# Reading a nanobody interface, mutation by mutation

The target is an Imm33 domain-containing immunity protein from Actinomycetes: MITFINNAGAAIVSRKIVERTGNIKWMIRDVPLAPQDSGWRVLSDRDTAEYLDDPKNMTVVDFNELCNLEPACIGIYDLPIGSDIQLVVEPDRRRRWFDNKTEKEISFR

The starting binder is a nanobody (VHH) of 115 residues: QLQLVESGGGLVQAGGSMRLSCAASRNGTIIIMGWHRQAPGKQRELVAKIQVGLPHYADSVKGRFTISRDNTKNTVYLQMNSLKVEDTAVYYCAARLIGKGYMYWGQGTQVTVSS

A model of the two together, with the target as the first chain:
Amino acid sequence: MITFINNAGAAIVSRKIVERTGNIKWMIRDVPLAPQDSGWRVLSDRDTAEYLDDPKNMTVVDFNELCNLEPACIGIYDLPIGSDIQLVVEPDRRRRWFDNKTEKEISFR
Amino acid sequence: QLQLVESGGGLVQAGGSMRLSCAASRNGTIIIMGWHRQAPGKQRELVAKIQVGLPHYADSVKGRFTISRDNTKNTVYLQMNSLKVEDTAVYYCAARLIGKGYMYWGQGTQVTVSS
Repeated sequence: MITFINNAGAAIVSRKIVERTGNIKWMIRDVPLAPQDSGWRVLSDRDTAEYLDDPKNMTVVDFNELCNLEPACIGIYDLPIGSDIQLVVEPDRRRRWFDNKTEKEISFR
Repeated sequence: QLQLVESGGGLVQAGGSMRLSCAASRNGTIIIMGWHRQAPGKQRELVAKIQVGLPHYADSVKGRFTISRDNTKNTVYLQMNSLKVEDTAVYYCAARLIGKGYMYWGQGTQVTVSS
């Protein structure tokens, strides 16, 4: 496993993302459930309410595996608990993160 | 707009049980649904929530309260057993839709536990 972030911990992720039947779209950082839990919950663009209501459709992955799949996750890892964000992939493949609370693009300056 | 309608509150004796219901008035992908409470002069506190299918409980209610969700009706239930006077509060339903950065709140329902 390539390590992008030391001691990043795990995220709870829609199985569609791991199975590549959906793309990373929404991320929420909640209070960690355990010491190894980063607090990140990662949902796909194809998740429905019914799909998300079944905990068998969620899986635990190391956050570095998410970073390998989608490198844009590296830049948002340190956002605080309570963060609620979405990824927008532009037609030219640029990745942009938006804060769902402010509806503004997140700046990494 | 999401509207949340609570029901099931009222007066109950200590040691008794009560079930709260909260129905969402519109369809949408709700990723968090749950209950908060506020006693007079206290801050609003989380009681229980279901987040992406995973229940979570405040320590003060673990083992006594059970949250469940009927996804076919966009309804969440709070089964409250072994009620204590300390559980007296206004109980608010709360929900978060996917892609929204804020919680929607119901108007609240009073739960009063008498000794």

Residues are numbered sequentially along each chain, without an antibody numbering scheme. All structures and binding effects here are computed rather than measured, and they may be mistaken.

The site on the target combines hydrophobic strand residues (W26, I28, L43, M58), helical residues (A49, L52, D53, P55) and two further acids, D30 in a loop and D84 in a strand. The starting binder meets it with all three CDR loops and some framework, and its K49, R69 and R96 form salt bridges with target D30, D53 and D84, respectively. Each variant is made from, and compared with, the best design so far, called the parent.

## 1. H56R

Q: Binder H56, in CDR2, only grazes target L33. Does H56R weaken the interaction?

A: No, the predicted interaction is essentially unaffected, and the parent stays. The arginine hydrogen-bonds to the backbone of target V31 and lies against V31 and L33. Binder L54 gains target I12, while binder I31 loses target L43, so gains and losses may cancel.

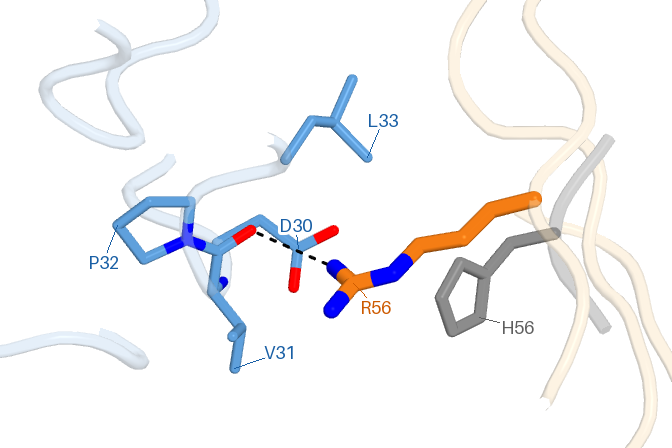
H56R beside target D30, V31 and L33, with the old side chain in gray, the new one in orange and target residues in blue. Each close-up shows one of several predicted models, with close polar atoms joined by dashes; the text goes by what most predictions agree on, which may be fewer bonds.

## 2. K49N, Q51H and K100Y

Q: In CDR2, K49 pairs with target D30 and Q51 rests against it. In CDR3, K100 brushes target D84 and N100. Is the K49N, Q51H, K100Y variant a stronger binder?

A: No, it is predicted to be weaker and is dropped. It has no reliable pose. Removing the charge opposite target D30 may contribute, but the three mutations cannot be separated.

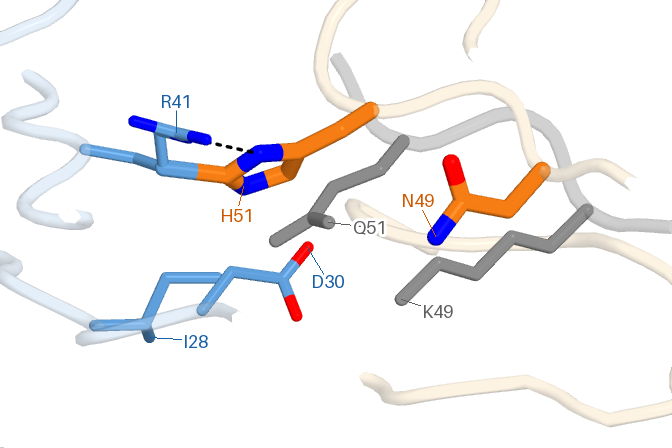
Q51H and K49N near target I28, D30 and R41.

## 3. G53I

Q: Binder G53, in CDR2, makes a backbone-to-backbone hydrogen bond with target L52. If G53I were made, would binding suffer?

A: No, predicted binding would improve greatly, and this variant becomes the parent. The isoleucine settles against target M58 and the pose shifts. Binder L54 reaches target L33, and binder H56 hydrogen-bonds to target D30. The binder gives up its K49 salt bridge, the packing of Q51 against target D30, and that of I31 against target L43. The new hydrophobic contacts plausibly outweigh these losses.

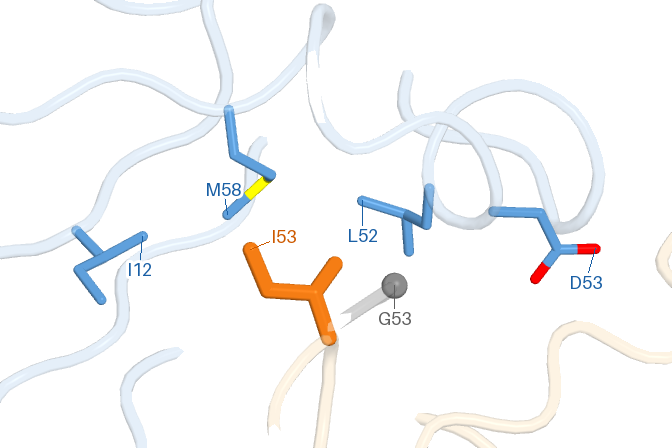
G53I among target I12, L52, D53 and M58.

## 4. T29S, Q51N and I53Y

Q: In this parent, T29 of CDR1 touches target A49 and hydrogen-bonds to its backbone. Binder Q51 hydrogen-bonds to target D30, and binder I53 covers target M58. Do T29S, Q51N and I53Y weaken the interaction?

A: Yes, the modelled interaction weakens sharply, so the parent stays. The variant cannot be placed with confidence. The shorter serine and asparagine might fit their partners less well, though neither is tested alone.

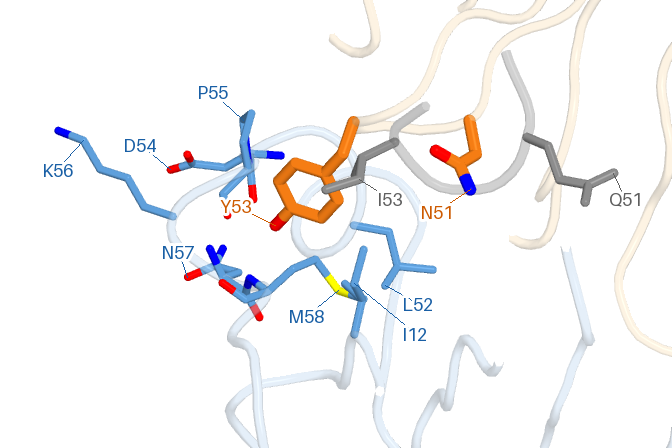
I53Y and Q51N laid onto the parent's pose, near target I12, L52, P55 and M58.

## 5. H56R

Q: Binder H56 now hydrogen-bonds to target D30. Is the H56R variant of this parent a stronger binder?

A: No, it is computed to be weaker and is not kept. The arginine forms a salt bridge with target D30 and touches target V31. Binder K49 regains its salt bridge, Q51 leans on target D30, and V52 meets target M58. These apparent gains do not explain the decline. Notice that the same mutation can fare differently in different parents.

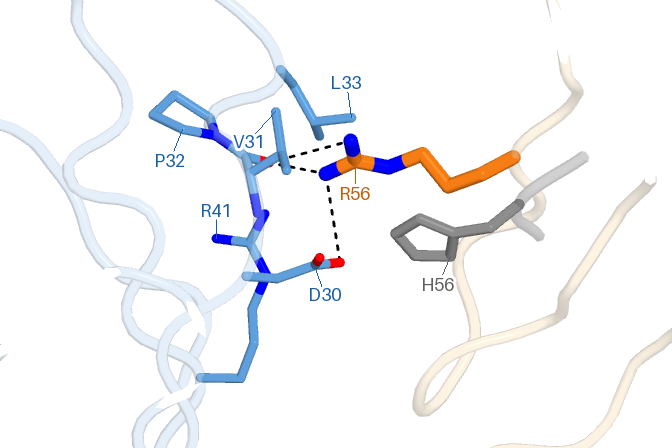
H56R with target D30, V31, L33 and R41.

## 6. T29I, Q51F and H56R

Q: Binder T29 hydrogen-bonds to the backbone of target A49, and binder Q51 and H56 both hydrogen-bond to target D30. If T29I, Q51F and H56R were made together, would binding suffer?

A: No, binding is expected to improve, and all three are carried forward. Binder I29 rests on target T48, and F51 on target I28 and R41. Binder R56 lies against target V31 and hydrogen-bonds to its backbone. Elsewhere in the binder, K49 pairs with target D30 again and V52 gains target L52 and M58, while L54 leaves target L33 and R69 loses its salt bridge.

An aromatic ring suits both an isoleucine and the long, flat-tipped side chain of an arginine. Since H56R alone lowers predicted binding in the same parent, the gain probably depends on one or both new hydrophobic residues.

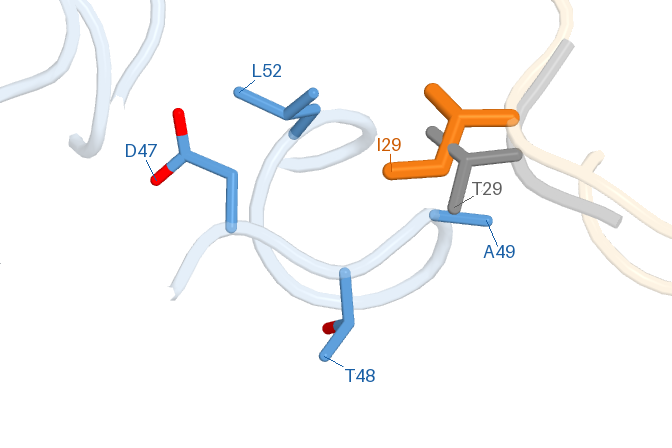
T29I beside target D47, T48, A49 and L52.

## 7. I29K, R96F and G101N

Q: Binder I29 sits on target T48. In CDR3, R96 pairs with target D84, and G101 skims target D84, N100 and K101. Do I29K, R96F and G101N weaken the interaction?

A: Yes, the prediction is much weaker binding, and the parent is retained. No dependable pose emerges. Phenylalanine cannot replace the salt bridge to target D84, which is one possible cause among three changes.

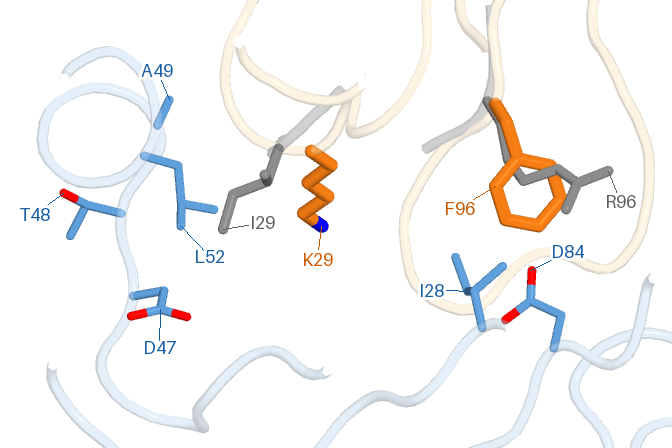
I29K and R96F laid onto the parent's pose, with target I28, T48, A49 and D84.

## 8. I29Q, F51K and G101S

Q: Binder I29 contacts target T48, F51 contacts target I28 and R41, and G101 lies at the fringe of the interface. Is the I29Q, F51K, G101S variant a stronger binder?

A: No, it is predicted to be far weaker and is set aside. Its pose is uncertain. Two hydrophobic contact residues turn polar, and the lysine would bring a positive charge near target R41. Either effect could be costly.

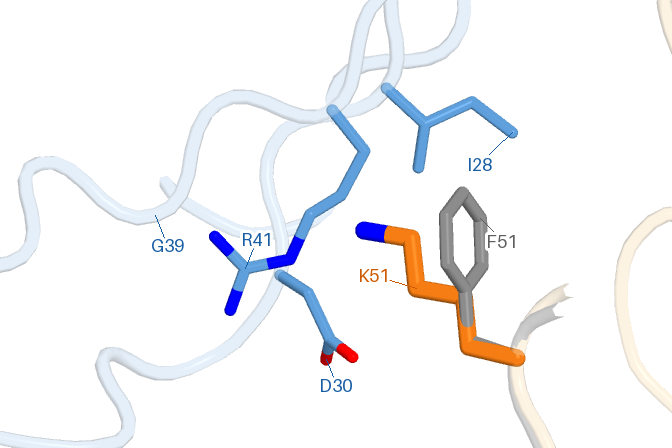
F51K laid onto the parent's pose, near target I28, D30 and R41.

## 9. I29F

Q: Binder I29 leans on target T48. If I29F alone were made, would binding suffer?

A: Yes, predicted binding would suffer badly, so isoleucine stays. The phenylalanine finds no lasting contact, and the pose shifts. Binder V52 loses target M58, and binder R56 loses its hydrogen bond to target V31. Hydrophobic character alone seems insufficient here, as the ring may be too bulky for the space.

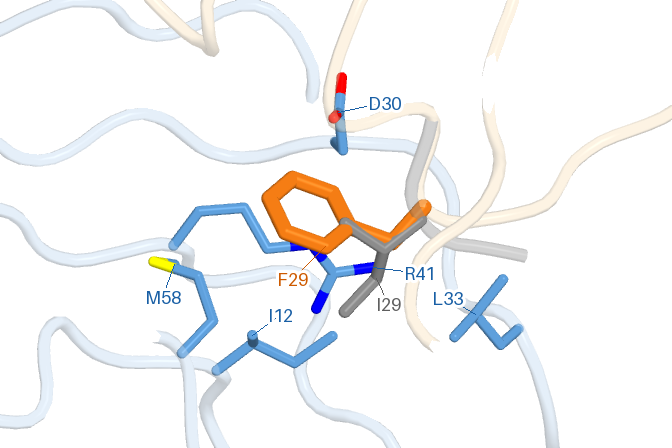
I29F, with the parent laid onto the variant's pose and target I12, D30, L33, R41 and M58 drawn.

## 10. I53R

Q: Binder I53 nestles against target P55 and M58. Does I53R weaken the interaction?

A: Yes, it greatly weakens the computed interaction and is discarded. There is no trustworthy pose to inspect, but a charged group is probably a poor match for proline and methionine, which offer little in exchange for the water it would shed.

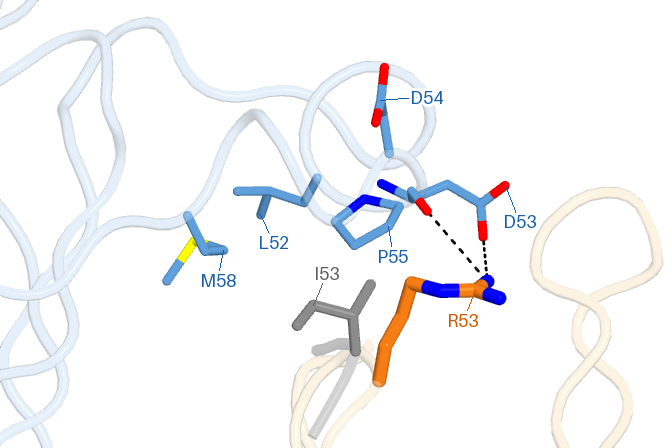
I53R near target L52, D53, P55 and M58.

## 11. I29Y, K49N and V52W

Q: Binder I29 touches target T48, K49 pairs with target D30, and V52 in CDR2 fits against target L52 and M58. Is the I29Y, K49N, V52W variant a stronger binder?

A: No, it is expected to bind far more weakly, and the parent stands. Its placement is unresolved. The tyrosine may repeat the trouble seen with I29F, while the missing charge and the bulky tryptophan could add to it.

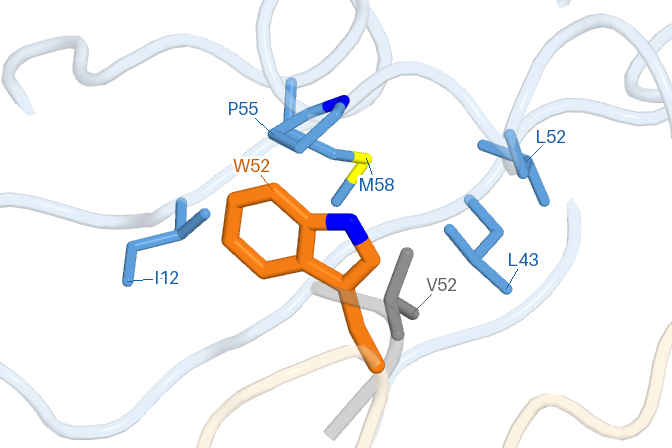
V52W among target I12, L43, L52 and M58.

## 12. I53Y

Q: Binder I53 still lies on target P55 and M58. If I53Y were made by itself, would binding suffer?

A: No, predicted binding would hold about steady, and the parent is unchanged. The tyrosine keeps target P55 but not M58. Binder F51 loses target I28, and binder V52 loses target M58. This position appears to tolerate an uncharged ring much better than an arginine.

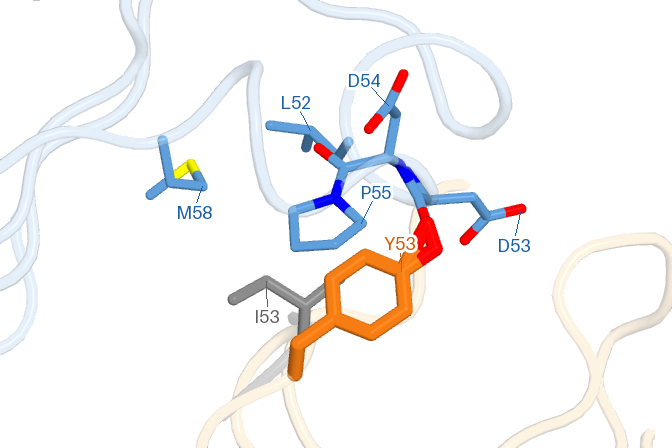
I53Y beside target L52, P55 and M58.

## 13. M103D

Q: Binder M103, in CDR3, has no consistent contact with the target. Does M103D weaken the interaction?

A: No, the modelled interaction tightens, and this variant becomes the parent. The aspartate makes no consistent contact either, and binder F51 loses target I28, so the contacts do not account for the gain. An effect on loop shape or overall charge is conceivable.

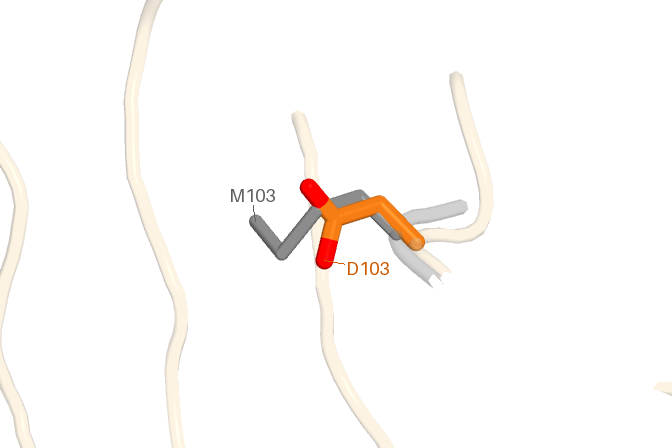
M103D, with no target residue close enough to be drawn.

## 14. I29H

Q: Binder I29 continues to rest on target T48. Is the I29H variant a stronger binder?

A: No, it is predicted to be much weaker and is dropped. No pose is well supported. Together with I29F, this suggests that a ring fits poorly here, whether polar or hydrophobic.

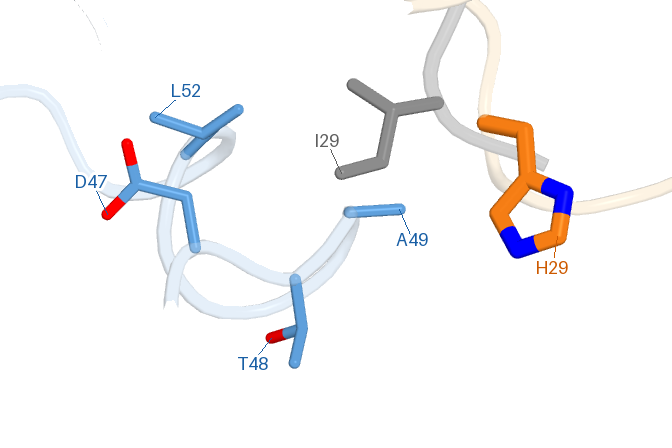
I29H near target D47, T48, A49 and L52.

## 15. L54P

Q: Binder L54, in CDR2, contacts target I12 on a strand. If L54P were made, would binding suffer?

A: No, computed binding would stay about level, and the parent is kept. The proline holds no steady contact, but its neighbours adjust. Binder F51 gains target I28 and D30, V52 trades target L52 for target R41, and I53 loses target P55. This repacking may compensate for the missing leucine.

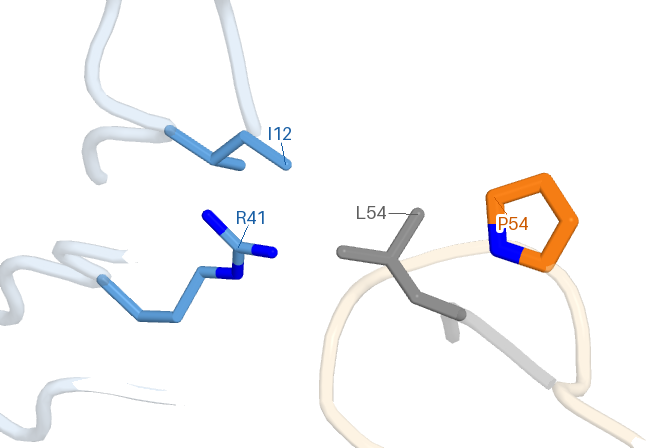
L54P with target I12 and R41.

## 16. I53G and L54Y

Q: In this parent, binder I53 touches target P55 and binder L54 touches target I12. Do I53G and L54Y weaken the interaction?

A: No, the predicted interaction tightens, and both are carried forward. The glycine only grazes target P55, but the tyrosine spans target I12 and L33. Binder I31 regains target L43, and binder F51 gains target L43 and M58.

Why might glycine serve now, when replacing it helps so much in variant 3? In this parent the isoleucine no longer covers target M58, so there may be less to lose, and a flexible glycine may let the neighbouring rings settle. Neither mutation is tested alone here.

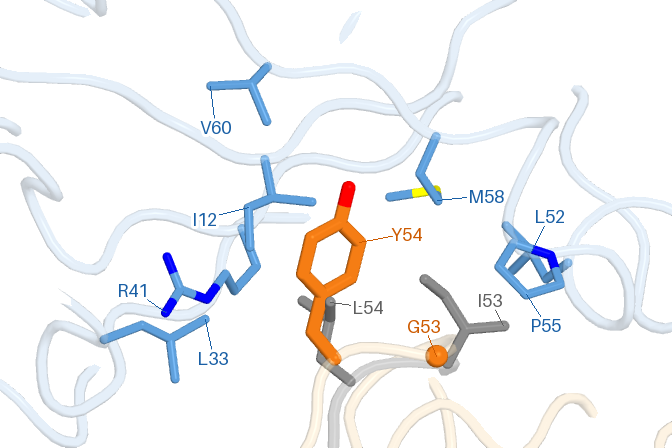
L54Y and I53G among target I12, L33, P55 and M58.

## 17. I32W, I98L and G101R

Q: In CDR1, I32 brushes target I28. In CDR3, I98 lies against target W26 and L43, and G101 skims target D84, N100 and K101. Is the I32W, I98L, G101R variant a stronger binder?

A: No, it is modelled as weaker, and the parent stays. The leucine keeps both partners, while the tryptophan finds no stable one. The arginine lies along target K101 and E103, hydrogen-bonding to the backbone of the first and forming a salt bridge with the second. Binder R96 also gains target K101, but binder I31 and F51 both lose target L43. New polar contacts at the rim may not repay the lost hydrophobic packing.

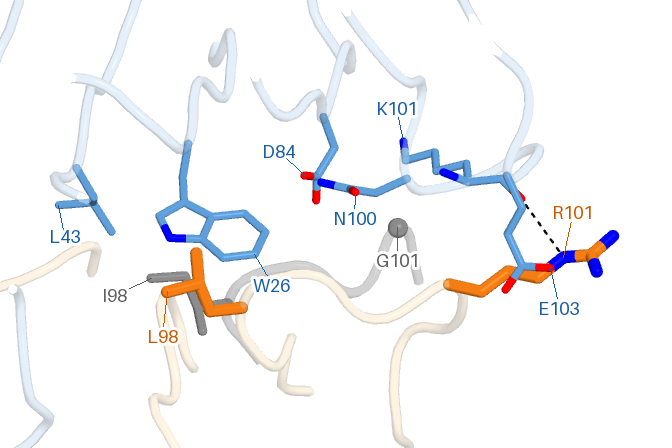
G101R and I98L near target W26, L43, K101 and E103.

## 18. F51E and G99V

Q: Binder F51 now contacts target R41, L43 and M58, while G99 in CDR3 lightly meets target W26 and N100. If F51E and G99V were made, would binding suffer?

A: Yes, predicted binding would suffer severely, and the parent is retained. The variant has no reliable pose. Glutamate could in principle pair with target R41, but it probably cannot replace a ring against leucine and methionine. Valine might also crowd or strain CDR3.

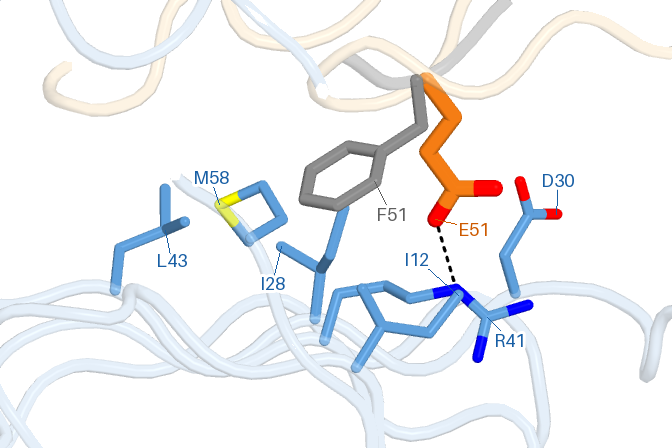
F51E among target I28, D30, R41, L43 and M58.

## What this target wants from a binder

The best design overall is variant 16: QLQLVESGGGLVQAGGSMRLSCAASRNGIIIIMGWHRQAPGKQRELVAKIFVGYPRYADSVKGRFTISRDNTKNTVYLQMNSLKVEDTAVYYCAARLIGKGYDYWGQGTQVTVSS

It differs from the start by T29I, Q51F, L54Y, H56R and M103D, with position 53 back at glycine. It is predicted to bind far better than the start, and its interface is modelled with confidence.

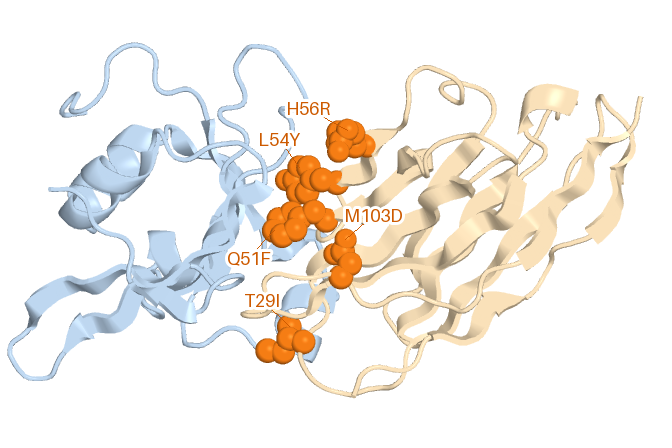
The whole final complex, with the target in pale blue, the binder in pale orange and the side chains that differ from the start as orange spheres.

The predictions favor a hydrophobic centre built largely from CDR2. Binder F51 covers target R41, L43 and M58, V52 meets target L52 and M58, and Y54 spans target I12 and L33. Branched aliphatic residues in the other loops extend it: I29 on target T48 and A49, I31 on target I28 and L43, and I98 on target W26 and L43.

Around that centre, the favored design answers the target's acids with positive charge. Binder K49 and R56 pair with target D30, and R96 with target D84, while framework N71 hydrogen-bonds to the backbone of target D53. The worth of each contact is uncertain, since binder K49 and R96 are mutated only in groups and R56 depends on its surroundings. Away from the interface, aspartate is favored over methionine at binder position 103.

The predictions argue against rings at binder position 29 and arginine at 53, where glycine, isoleucine and tyrosine each serve in a suitable context. More tentatively, because these changes come with others, they argue against a charge at 51, tryptophan at 52 and removing the positive charge at 49 or 96. They also give no reason to trade hydrophobic packing on target L43 for an extra salt bridge at the rim.